Mutations in a minibinder designed against a Sphingomonadales prolyl 4-hydroxylase

The target is a prolyl 4-hydroxylase from Sphingomonadales, and the sequence used may represent a single domain of the protein.

Target sequence: MSFEDAQRLPVRHVEIWQKRDFLSVEECAALIAQVDAKRRPSTIVDPNGDPDFRTSETGDLDVTDPLAAAVTRRIADFLGLEQTHCEPLQGQRYAEGQEFKAHTDTFTPDGLGYIEHCTVSGQRTWTGMIYLNMPEAGGATRFKKLDKTFQPEQGKLLAWNNLLPNGLPNPLTLHQGMPVRRGVKYIITAWFRERVWGWS

The binder is a helical miniprotein of 83 residues.

Starting design: SDDDDSESDKIRRKYSQEDYEEDKKNFKIALKKTKRRLEENKNDKEERKKVLKDLQELVDIYSDLLKHNPELLKEFYDLVKKF

Predicted complex (target, then binder):
């Protein structure tokens, strides 16, 4: 693993890494095309009933696609994780005005969502998010409790550990996809699980 | 950047009630584990130092929760007094 351009953010109690040029321009363009082929209007899976909680279009990339698989492996190797623990890469496209309101990526330990989503593969451990492009304006990622904001940059990885050392969700990872003000934003997100993904 | 501040104001909730209840539950679990460590290691001076450091880190990590929950904050102080 080469970390020449990798930076661990100097924040207490949260492991957050950035790495510029994690993907090439050509890889980003190819992944954008895959996101466009898979995306559907968001249907809210959050039970709170807020129709505006996530307004992006989303879609899972094909896990058998050579590029998607290679990108997943590259993220896993960078984080010291197993590629087989990663959910299918999820692509997201944010048009002008679209956002993802503040949330954590983990499932609530004693909720129905935890039983449904974590029984087989476990809780989400690390998130690796890659900006595939940058909008003309807006679309930052804000970690609200840390008061830290990360701007989109083509090919940049932003990765964080969702868990505390005690294995519980880290509340400091609460974050928001800020509204896109002009243009469009494309990202992919890798969610790593405690165990092999899709084990039934 | 001023548009960012306006967009942030549209999202008024600091965190949802679900996030708050999750944080509260997890903090209580952490305190319970800490009480167990103290009881199991009551005569171990070095382990007691480590527990105090871990408690300090929990306060930092859960500061937003504790600002809005004086009962949990009291529970934490009562545990710290045993040091």
């Amino acid at each position: 693993m080469s970390f020449e351009d990798a930076q661990r953010l100097p924040v207490r109690h949260v492991e957050i890494w950035q790495k510029r040029d994690f993907l090439s321009v050509e890889e980003c363009a190819a992944l954008i095309a895959q996101v466009d082929a898979k995306r559907r209007p968001s249907t809210i899976v959050d039970p709170n009933g807020d129709p505006d909680f996530r307004t992006s279009e989303t879609g899972d990339l094909d896990v058998t696609d050579p590029l998607a698989a290679a990108v997943t492996r590259r993220i896993a190797d960078f984080l010291g994780l197993e590629q087989t623990h990663c959910e299918p890469l999820q692509g997201q496209r944010y048009a002008e005005g679209q956002e993802f309101k503040a949330h954590t990526d983990t499932f609530t330990p004693d909720g129905l969502g935890y039983i449904e989503h974590c029984t087989v593969s476990g809780q989400r451990t690390w998130t690796g998010m890659i900006y595939l492009n940058m909008p003309e304006a807006g679309g930052a990622t804000r970690f609200k409790k840390l008061d830290k904001t990360f701007q989109p940059e083509q090919g940049k990885l932003l990765a964080w550990n969702n868990l505390l050392p005690n294995g519980l969700p880290n509340p400091l990872t609460l974050h928001q996809g800020m509204p896109v003000r002009r243009g469009v934003k494309y990202i992919i997100t890798a969610w790593f699980r405690e165990r092999v993904w899709g084990w039934s | 950047s001023d548009d960012d501040d306006s967009e942030s104001d549209k999202i008024r909730r600091k965190y949802s009630q679900e996030d708050y209840e999750e944080d509260k539950k997890n903090f209580k679990i952490a305190l319970k584990k800490t009480k167990r460590r103290l009881e199991e290691n009551k005569n171990d001076k070095e382990e007691r130092k480590k527990v105090l450091k871990d408690l300090q880190e929990l306060v930092d990590i859960y500061s937003d929760l504790l600002k809005h929950n004086p009962e949990l904050l009291k529970e934490f102080y009562d545990l710290v007094k045993k040091f």

The site on the target consists mostly of loops. It includes a largely nonpolar stretch (L164, L168, P169, P171 and L172), the neighbouring H13, a segment running from T108 to D110, and the basic residues R12, K144, K145 and R181.

In the starting design, binder helix 2 runs across this surface: E22 hydrogen-bonds to target T108, D23 and K25 form salt bridges with target K145 and D110, and N26 and I29 lie against target P169 and L168. From helix 3, binder E57, D60 and I61 surround target H13, D60 pairs with target R12, and I61 and Y62 meet the nonpolar stretch. Binder D3 pairs with target R181, and binder Y15 rests on target K145.

All structures and binding effects described here are model predictions, and experiments might show something different. Each step mutates the current lead, initially the starting design, and is compared with it.

Step 1. S6E makes the modelled interaction weaker, and the starting design is kept. Binder S6, in helix 1, has no lasting contact with the target, and the variant cannot be placed reliably, so contacts do not explain the result. One possibility is that another negative charge is unwelcome in an already very acidic N-terminus.

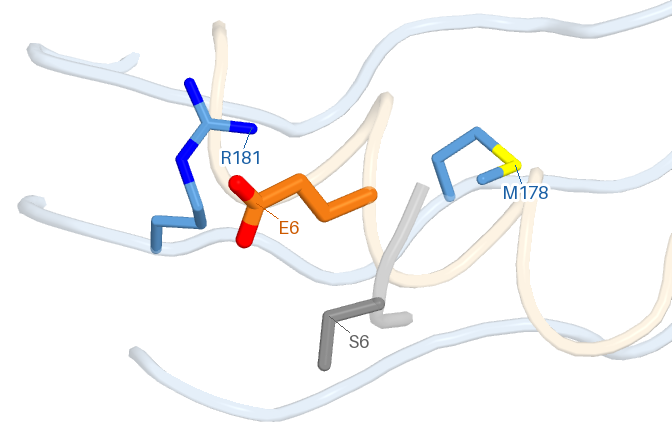
S6E laid onto the earlier pose near target M178 and R181, with the old side chain in gray, the new one in orange and target residues in blue. Here and below, any dashes link polar atoms that lie close in one sampled model; a bond that most other predictions lack is treated as absent in the text.

Step 2. With E57R, computed binding goes down, and the mutation is dropped. Binder E57, in helix 3, lies against target H13, whereas the arginine variant has no dependable binding pose. The size and polarity of glutamate may suit the histidine in a way that the longer, positive side chain does not reproduce.

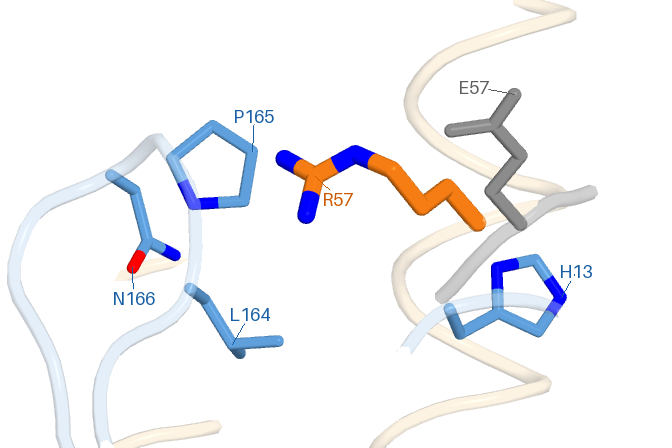
E57R laid onto the earlier pose, with target H13, L164, P165 and N166.

Step 3. D19E strengthens the modelled interaction and becomes the current lead. Binder D19, in helix 2, only grazes target L174. The glutamate rests against both L174 and K144 of the target and forms a salt bridge with K144. Its extra methylene probably carries the same charge within reach of the lysine while adding nonpolar contact. The gain comes even though binder Y15 loses its close contact with target K145.

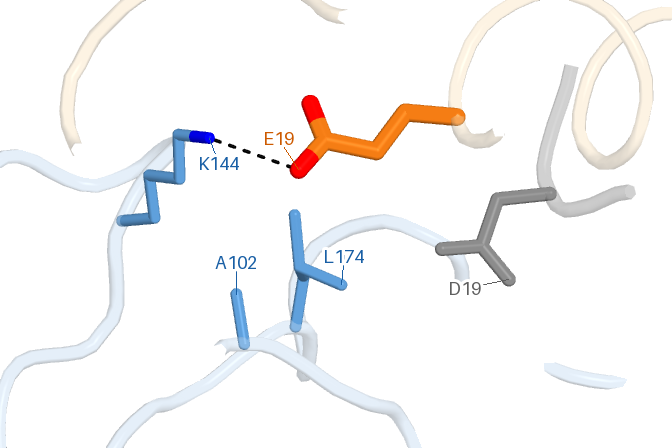
D19E with target A102, K144 and L174.

Step 4. E57A lowers computed binding sharply and is set aside. Alanine removes most of the binder side chain that meets target H13, and the resulting pose is uncertain. Because it costs more than arginine did, charge reversal cannot be the whole explanation at this position. A side chain long enough to cover the histidine seems to matter, with glutamate the best of those tried.

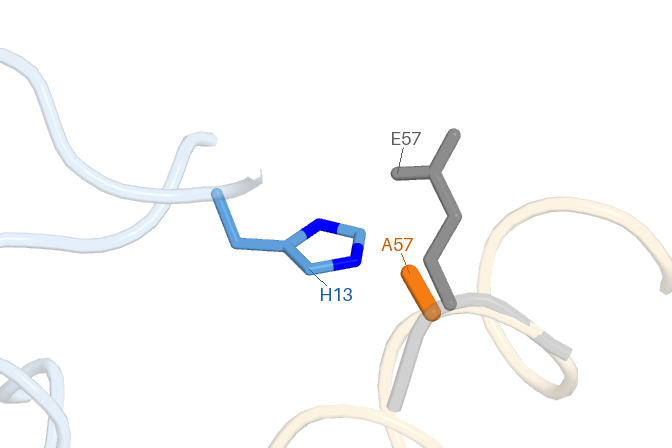
E57A laid onto the earlier pose beside target H13.

Step 5. The modelled interaction becomes much weaker with Y62Q, so the current lead stays. Binder Y62, in helix 3, sits against target P171, and with glutamine the model finds no convincing arrangement of the complex. Aromatic faces pair well with proline rings, and a flexible amide is probably a poor substitute for that broad surface.

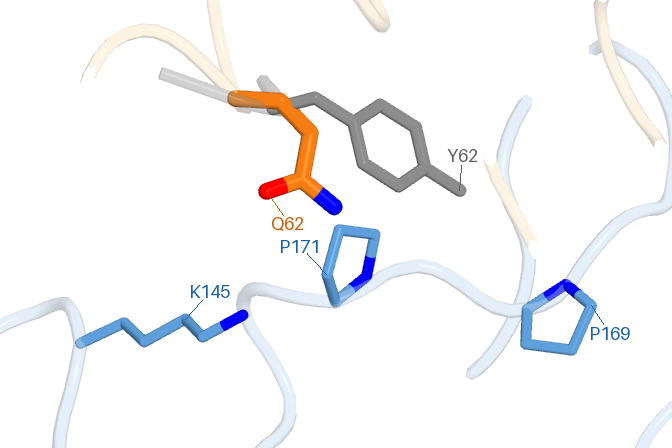
Y62Q with target K145, P169 and P171.

Step 6. Y15K+N26W+I61F sends computed binding far down, and none of the three is retained. In the current lead, binder loop residue Y15 brushes target K145, N26 lightly meets target T108, P109, L168 and P169, and I61 nestles among target H13, L164, P171 and L172. The variant has no reliable pose. The larger rings could crowd the interface, and the lysine could repel K145, but these effects cannot be separated.

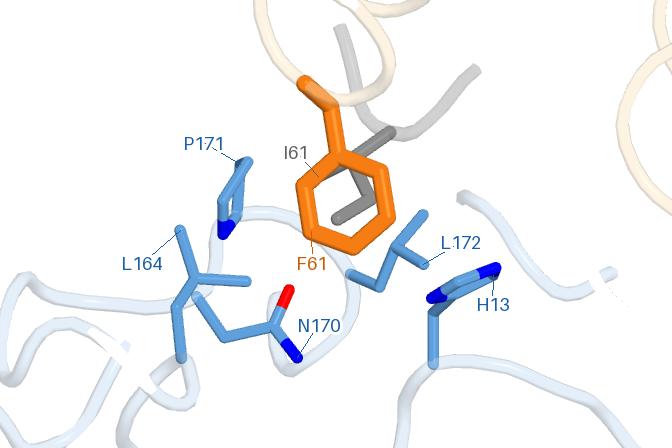
I61F with target H13, L164, N170, P171 and L172.

Step 7. E18V leaves computed binding essentially unchanged and is not carried forward. Neither glutamate nor valine at this helix 2 position keeps up a contact with the target. That is consistent with a side chain outside the interface, whose charge contributes little.

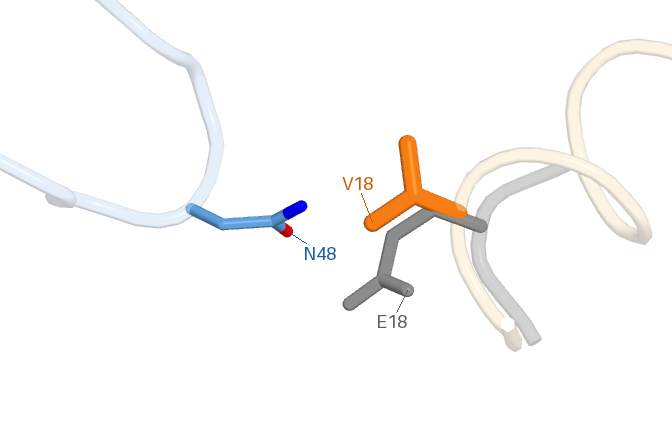
E18V near target N48.

Step 8. R12Y+E19F+Y62L greatly weakens the modelled interaction and is discarded. Binder R12, a loop residue, forms a salt bridge with target E99, makes a backbone hydrogen bond with target K144, and lies along target Q176, M178 and P179. Binder E19 pairs with target K144, and Y62 covers target P171. The variant, which cannot be positioned with confidence, gives up both charged partners and the ring at 62. Any of these changes could contribute.

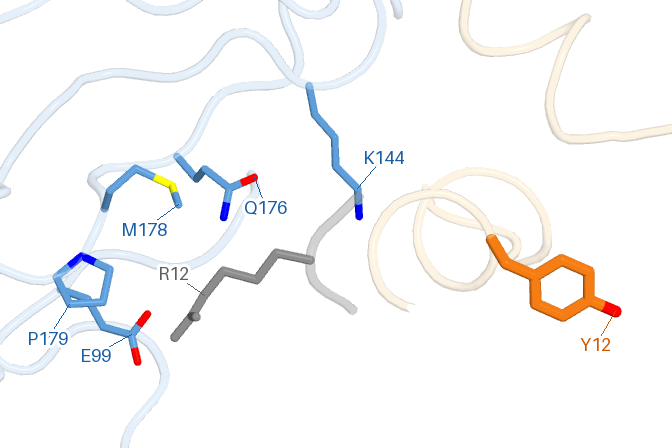
R12Y laid onto the earlier pose, with target E99, K144, Q176, M178 and P179.

Step 9. Computed binding falls steeply with I61Q, and the current lead is unchanged. Binder I61 occupies the mostly nonpolar hollow formed by target H13, L164, P171 and L172, while the glutamine variant does not settle into a clear pose. An amide there would probably shed water without finding good hydrogen-bond partners, and it lacks the branched shape of isoleucine.

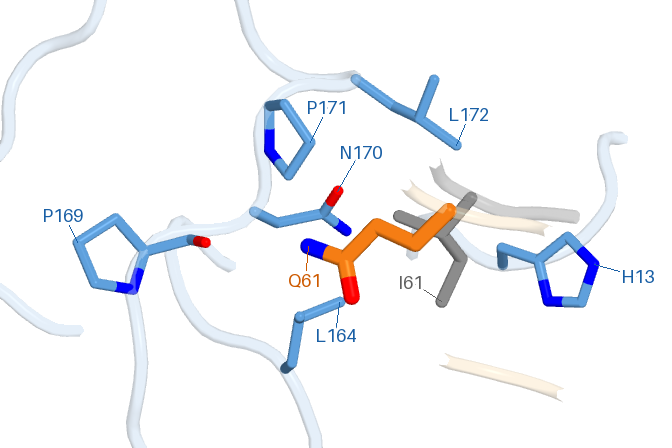
I61Q laid onto the earlier pose, with target H13, L164, P171 and L172.

Step 10. Y62H gives a much weaker modelled interaction, and tyrosine is kept. The binding pose is again uncertain. Histidine preserves an aromatic ring on the binder, but a smaller and more polar one, which suggests that aromaticity alone does not reproduce the contact between Y62 and target P171.

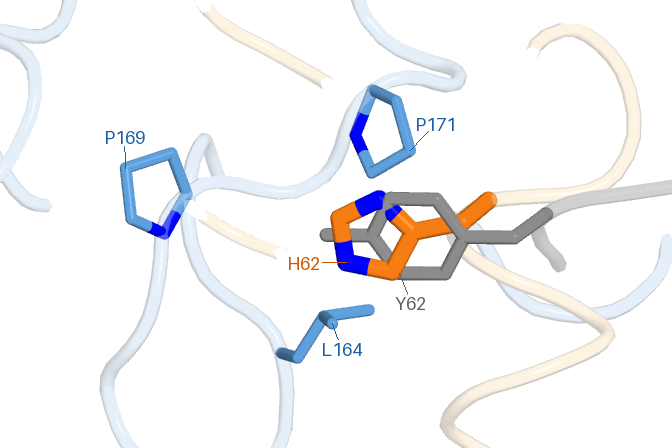
Y62H laid onto the earlier pose, with target L164, P169 and P171.

Step 11. D23H brings a large drop in computed binding and is not adopted. Binder D23, in helix 2, forms a salt bridge with target K145, and the histidine variant has no well-defined placement. A bulkier, mostly neutral ring cannot offer the lysine a countercharge, which is the likely source of the loss.

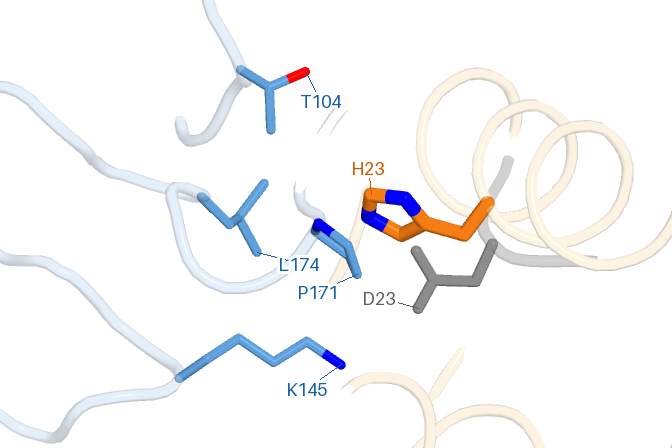
D23H with target T104, K145, P171 and L174.

Step 12. With I61T, the modelled interaction gets far weaker, and isoleucine remains. The model cannot confidently place this variant either. Threonine keeps the β-branch, but it is shorter and would bring a hydroxyl toward target L164, P171 and L172. Together with the glutamine result, this suggests that binder position 61 needs nonpolar bulk as well as branching.

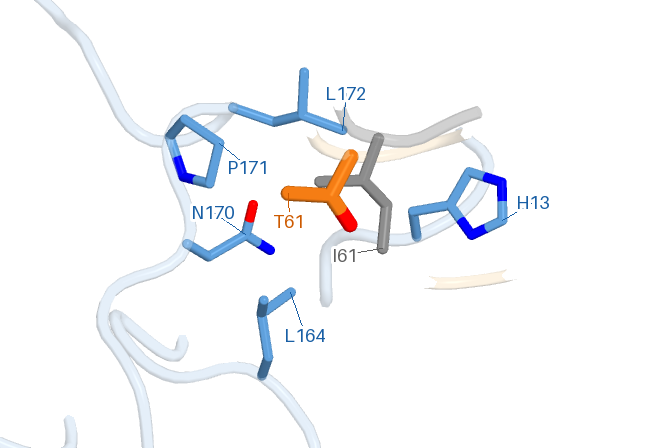
I61T laid onto the earlier pose, with target H13, L164, P171 and L172.

Step 13. Q17K reduces computed binding and is dropped. Binder position 17, in helix 2, has no persistent target contact before or after the mutation, so the contacts offer no explanation. A positive charge near the start of a helix can oppose the helix dipole, though that is only a conjecture here.

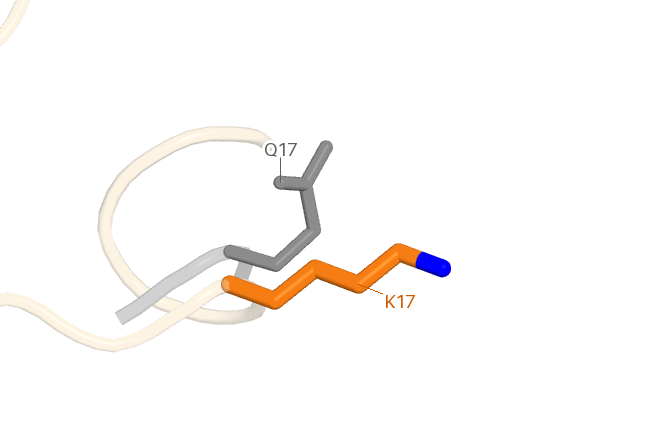
Q17K, with no target residue close enough to be drawn.

Step 14. Y62V makes the modelled interaction much weaker, and the current lead stands. The variant yields no trustworthy pose. Valine is nonpolar but short, and probably cannot cover target P171 as binder Y62 does. Since glutamine and histidine also fare poorly, the preference appears to be for the size and flat face of tyrosine.

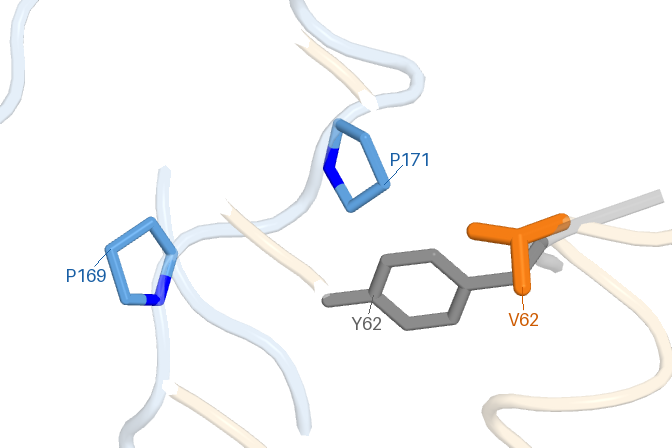
Y62V with target P169 and P171.

Step 15. Computed binding goes up with N26L, which joins D19E in the current lead. Binder N26, in helix 2, only skims target T108, P109, L168 and P169, whereas leucine sits firmly against P109 and P169. Proline rings offer nonpolar surface and no hydrogen-bond donor, so a medium-sized hydrocarbon plausibly suits them better than an amide. Tryptophan, tried only in the combination of step 6, may be too large.

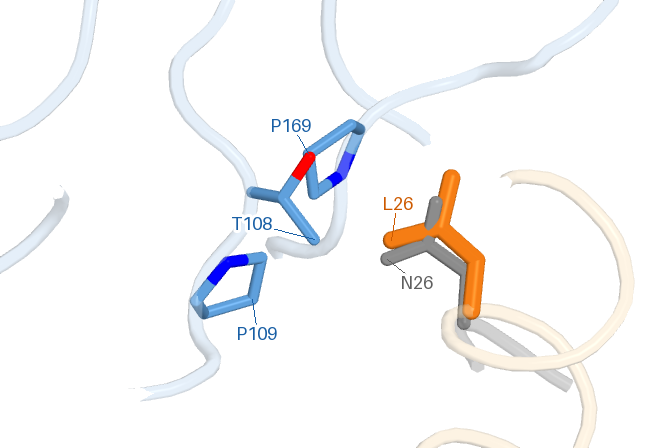
N26L with target T108, P109 and P169.

Step 16. K25R+K33H+Y77K makes the modelled interaction much stronger, and all three enter the current lead. In binder helix 2, R25 keeps the salt bridge that lysine made with target D110 and also lies against target T108. H33 trades the lysine's hydrogen bond to the target N166 backbone for close contact with N166, while still touching target L168. Position 77, in helix 4, has no steady contact with either side chain. Binder I29 also gains contact with target D110. The flat guanidinium and imidazole groups may fit these loops more closely than lysines do, but no single mutation can be credited.

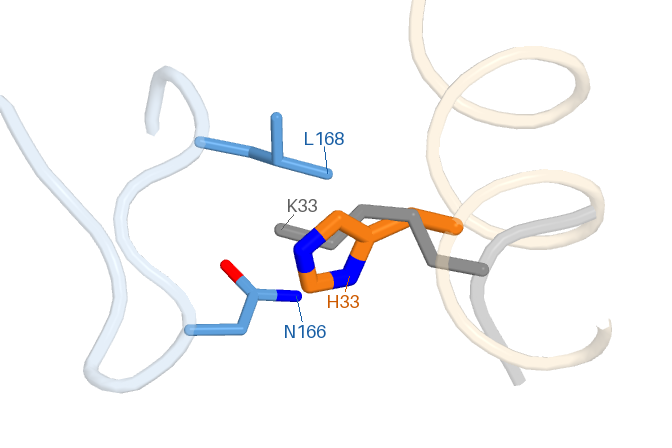
K33H with target N166 and L168.

Step 17. E22H lowers computed binding and is not kept. Binder E22, in helix 2, hydrogen-bonds to target T108, while histidine makes only glancing contact with target T104 and T108. The backbone hydrogen bond between binder K14 and target K144 also disappears. The flexible carboxylate seems the better partner for threonine, and may help hold the nearby binder loop in position.

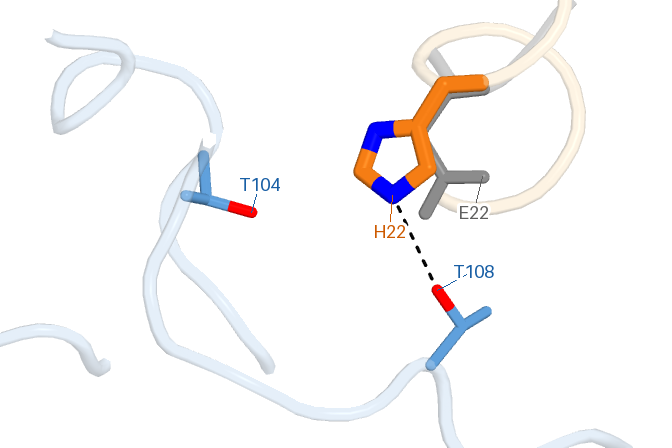
E22H with target T104 and T108.

Step 18. S16T leaves the modelled interaction about the same, and serine is retained. Binder S16, in the loop before helix 2, has no regular target contact, and threonine just brushes target K144. The added methyl group apparently makes too little contact to matter.

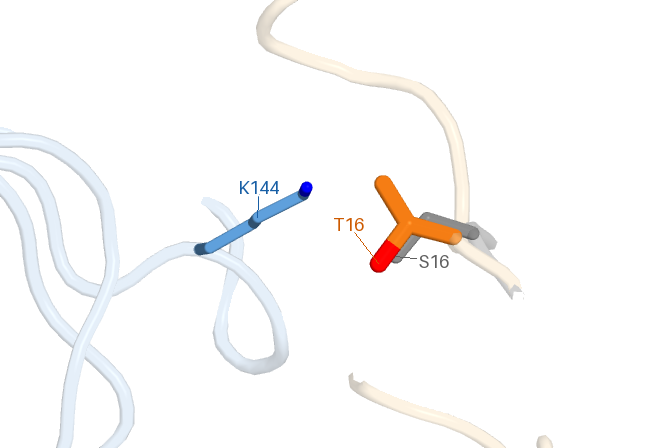
S16T beside target K144.

The best design overall is the one from step 16, carrying D19E+K25R+N26L+K33H+Y77K. Its computed binding is far stronger than that of the starting design, and its interface is predicted with confidence. In that model, binder D9 takes over from D3 as the partner of target R181, and L26 rests mainly on target P169.

Final design: SDDDDSESDKIRRKYSQEEYEEDKRLFKIALKHTKRRLEENKNDKEERKKVLKDLQELVDIYSDLLKHNPELLKEFKDLVKKF

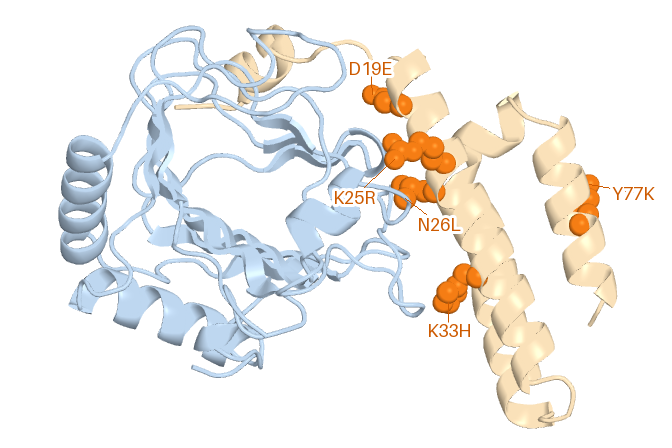
The whole final complex, with the target in pale blue, the binder in pale orange and the side chains that differ from the start as orange spheres.

For this target, the predictions favor a close nonpolar fit to the loop spanning L164 to L172. On the binder, that means isoleucine at 61 among target H13, L164, P171 and L172, tyrosine at 62 against target P171, and leucine at 26 against target P169. Binder I29 also meets this loop, although it is never varied.

Around that core, the predictions favor polar side chains of matching charge and reach: binder E19 for target K144, D23 for target K145, E22 for target T108 and E57 beside target H13. The best design also pairs binder D60 with target R12 and binder R25 with target D110, and sets binder H33 against target N166 and L168. Support for R25 and H33 comes only in combination with K77.

The models argue against polar replacements at binder position 61, smaller side chains at 62, alanine or arginine at 57, and histidine in place of the acids at 22 and 23. The mutations tried at 16 and 18 make little difference, but S6E and Q17K show that even a position without steady target contact can lower computed binding when changed.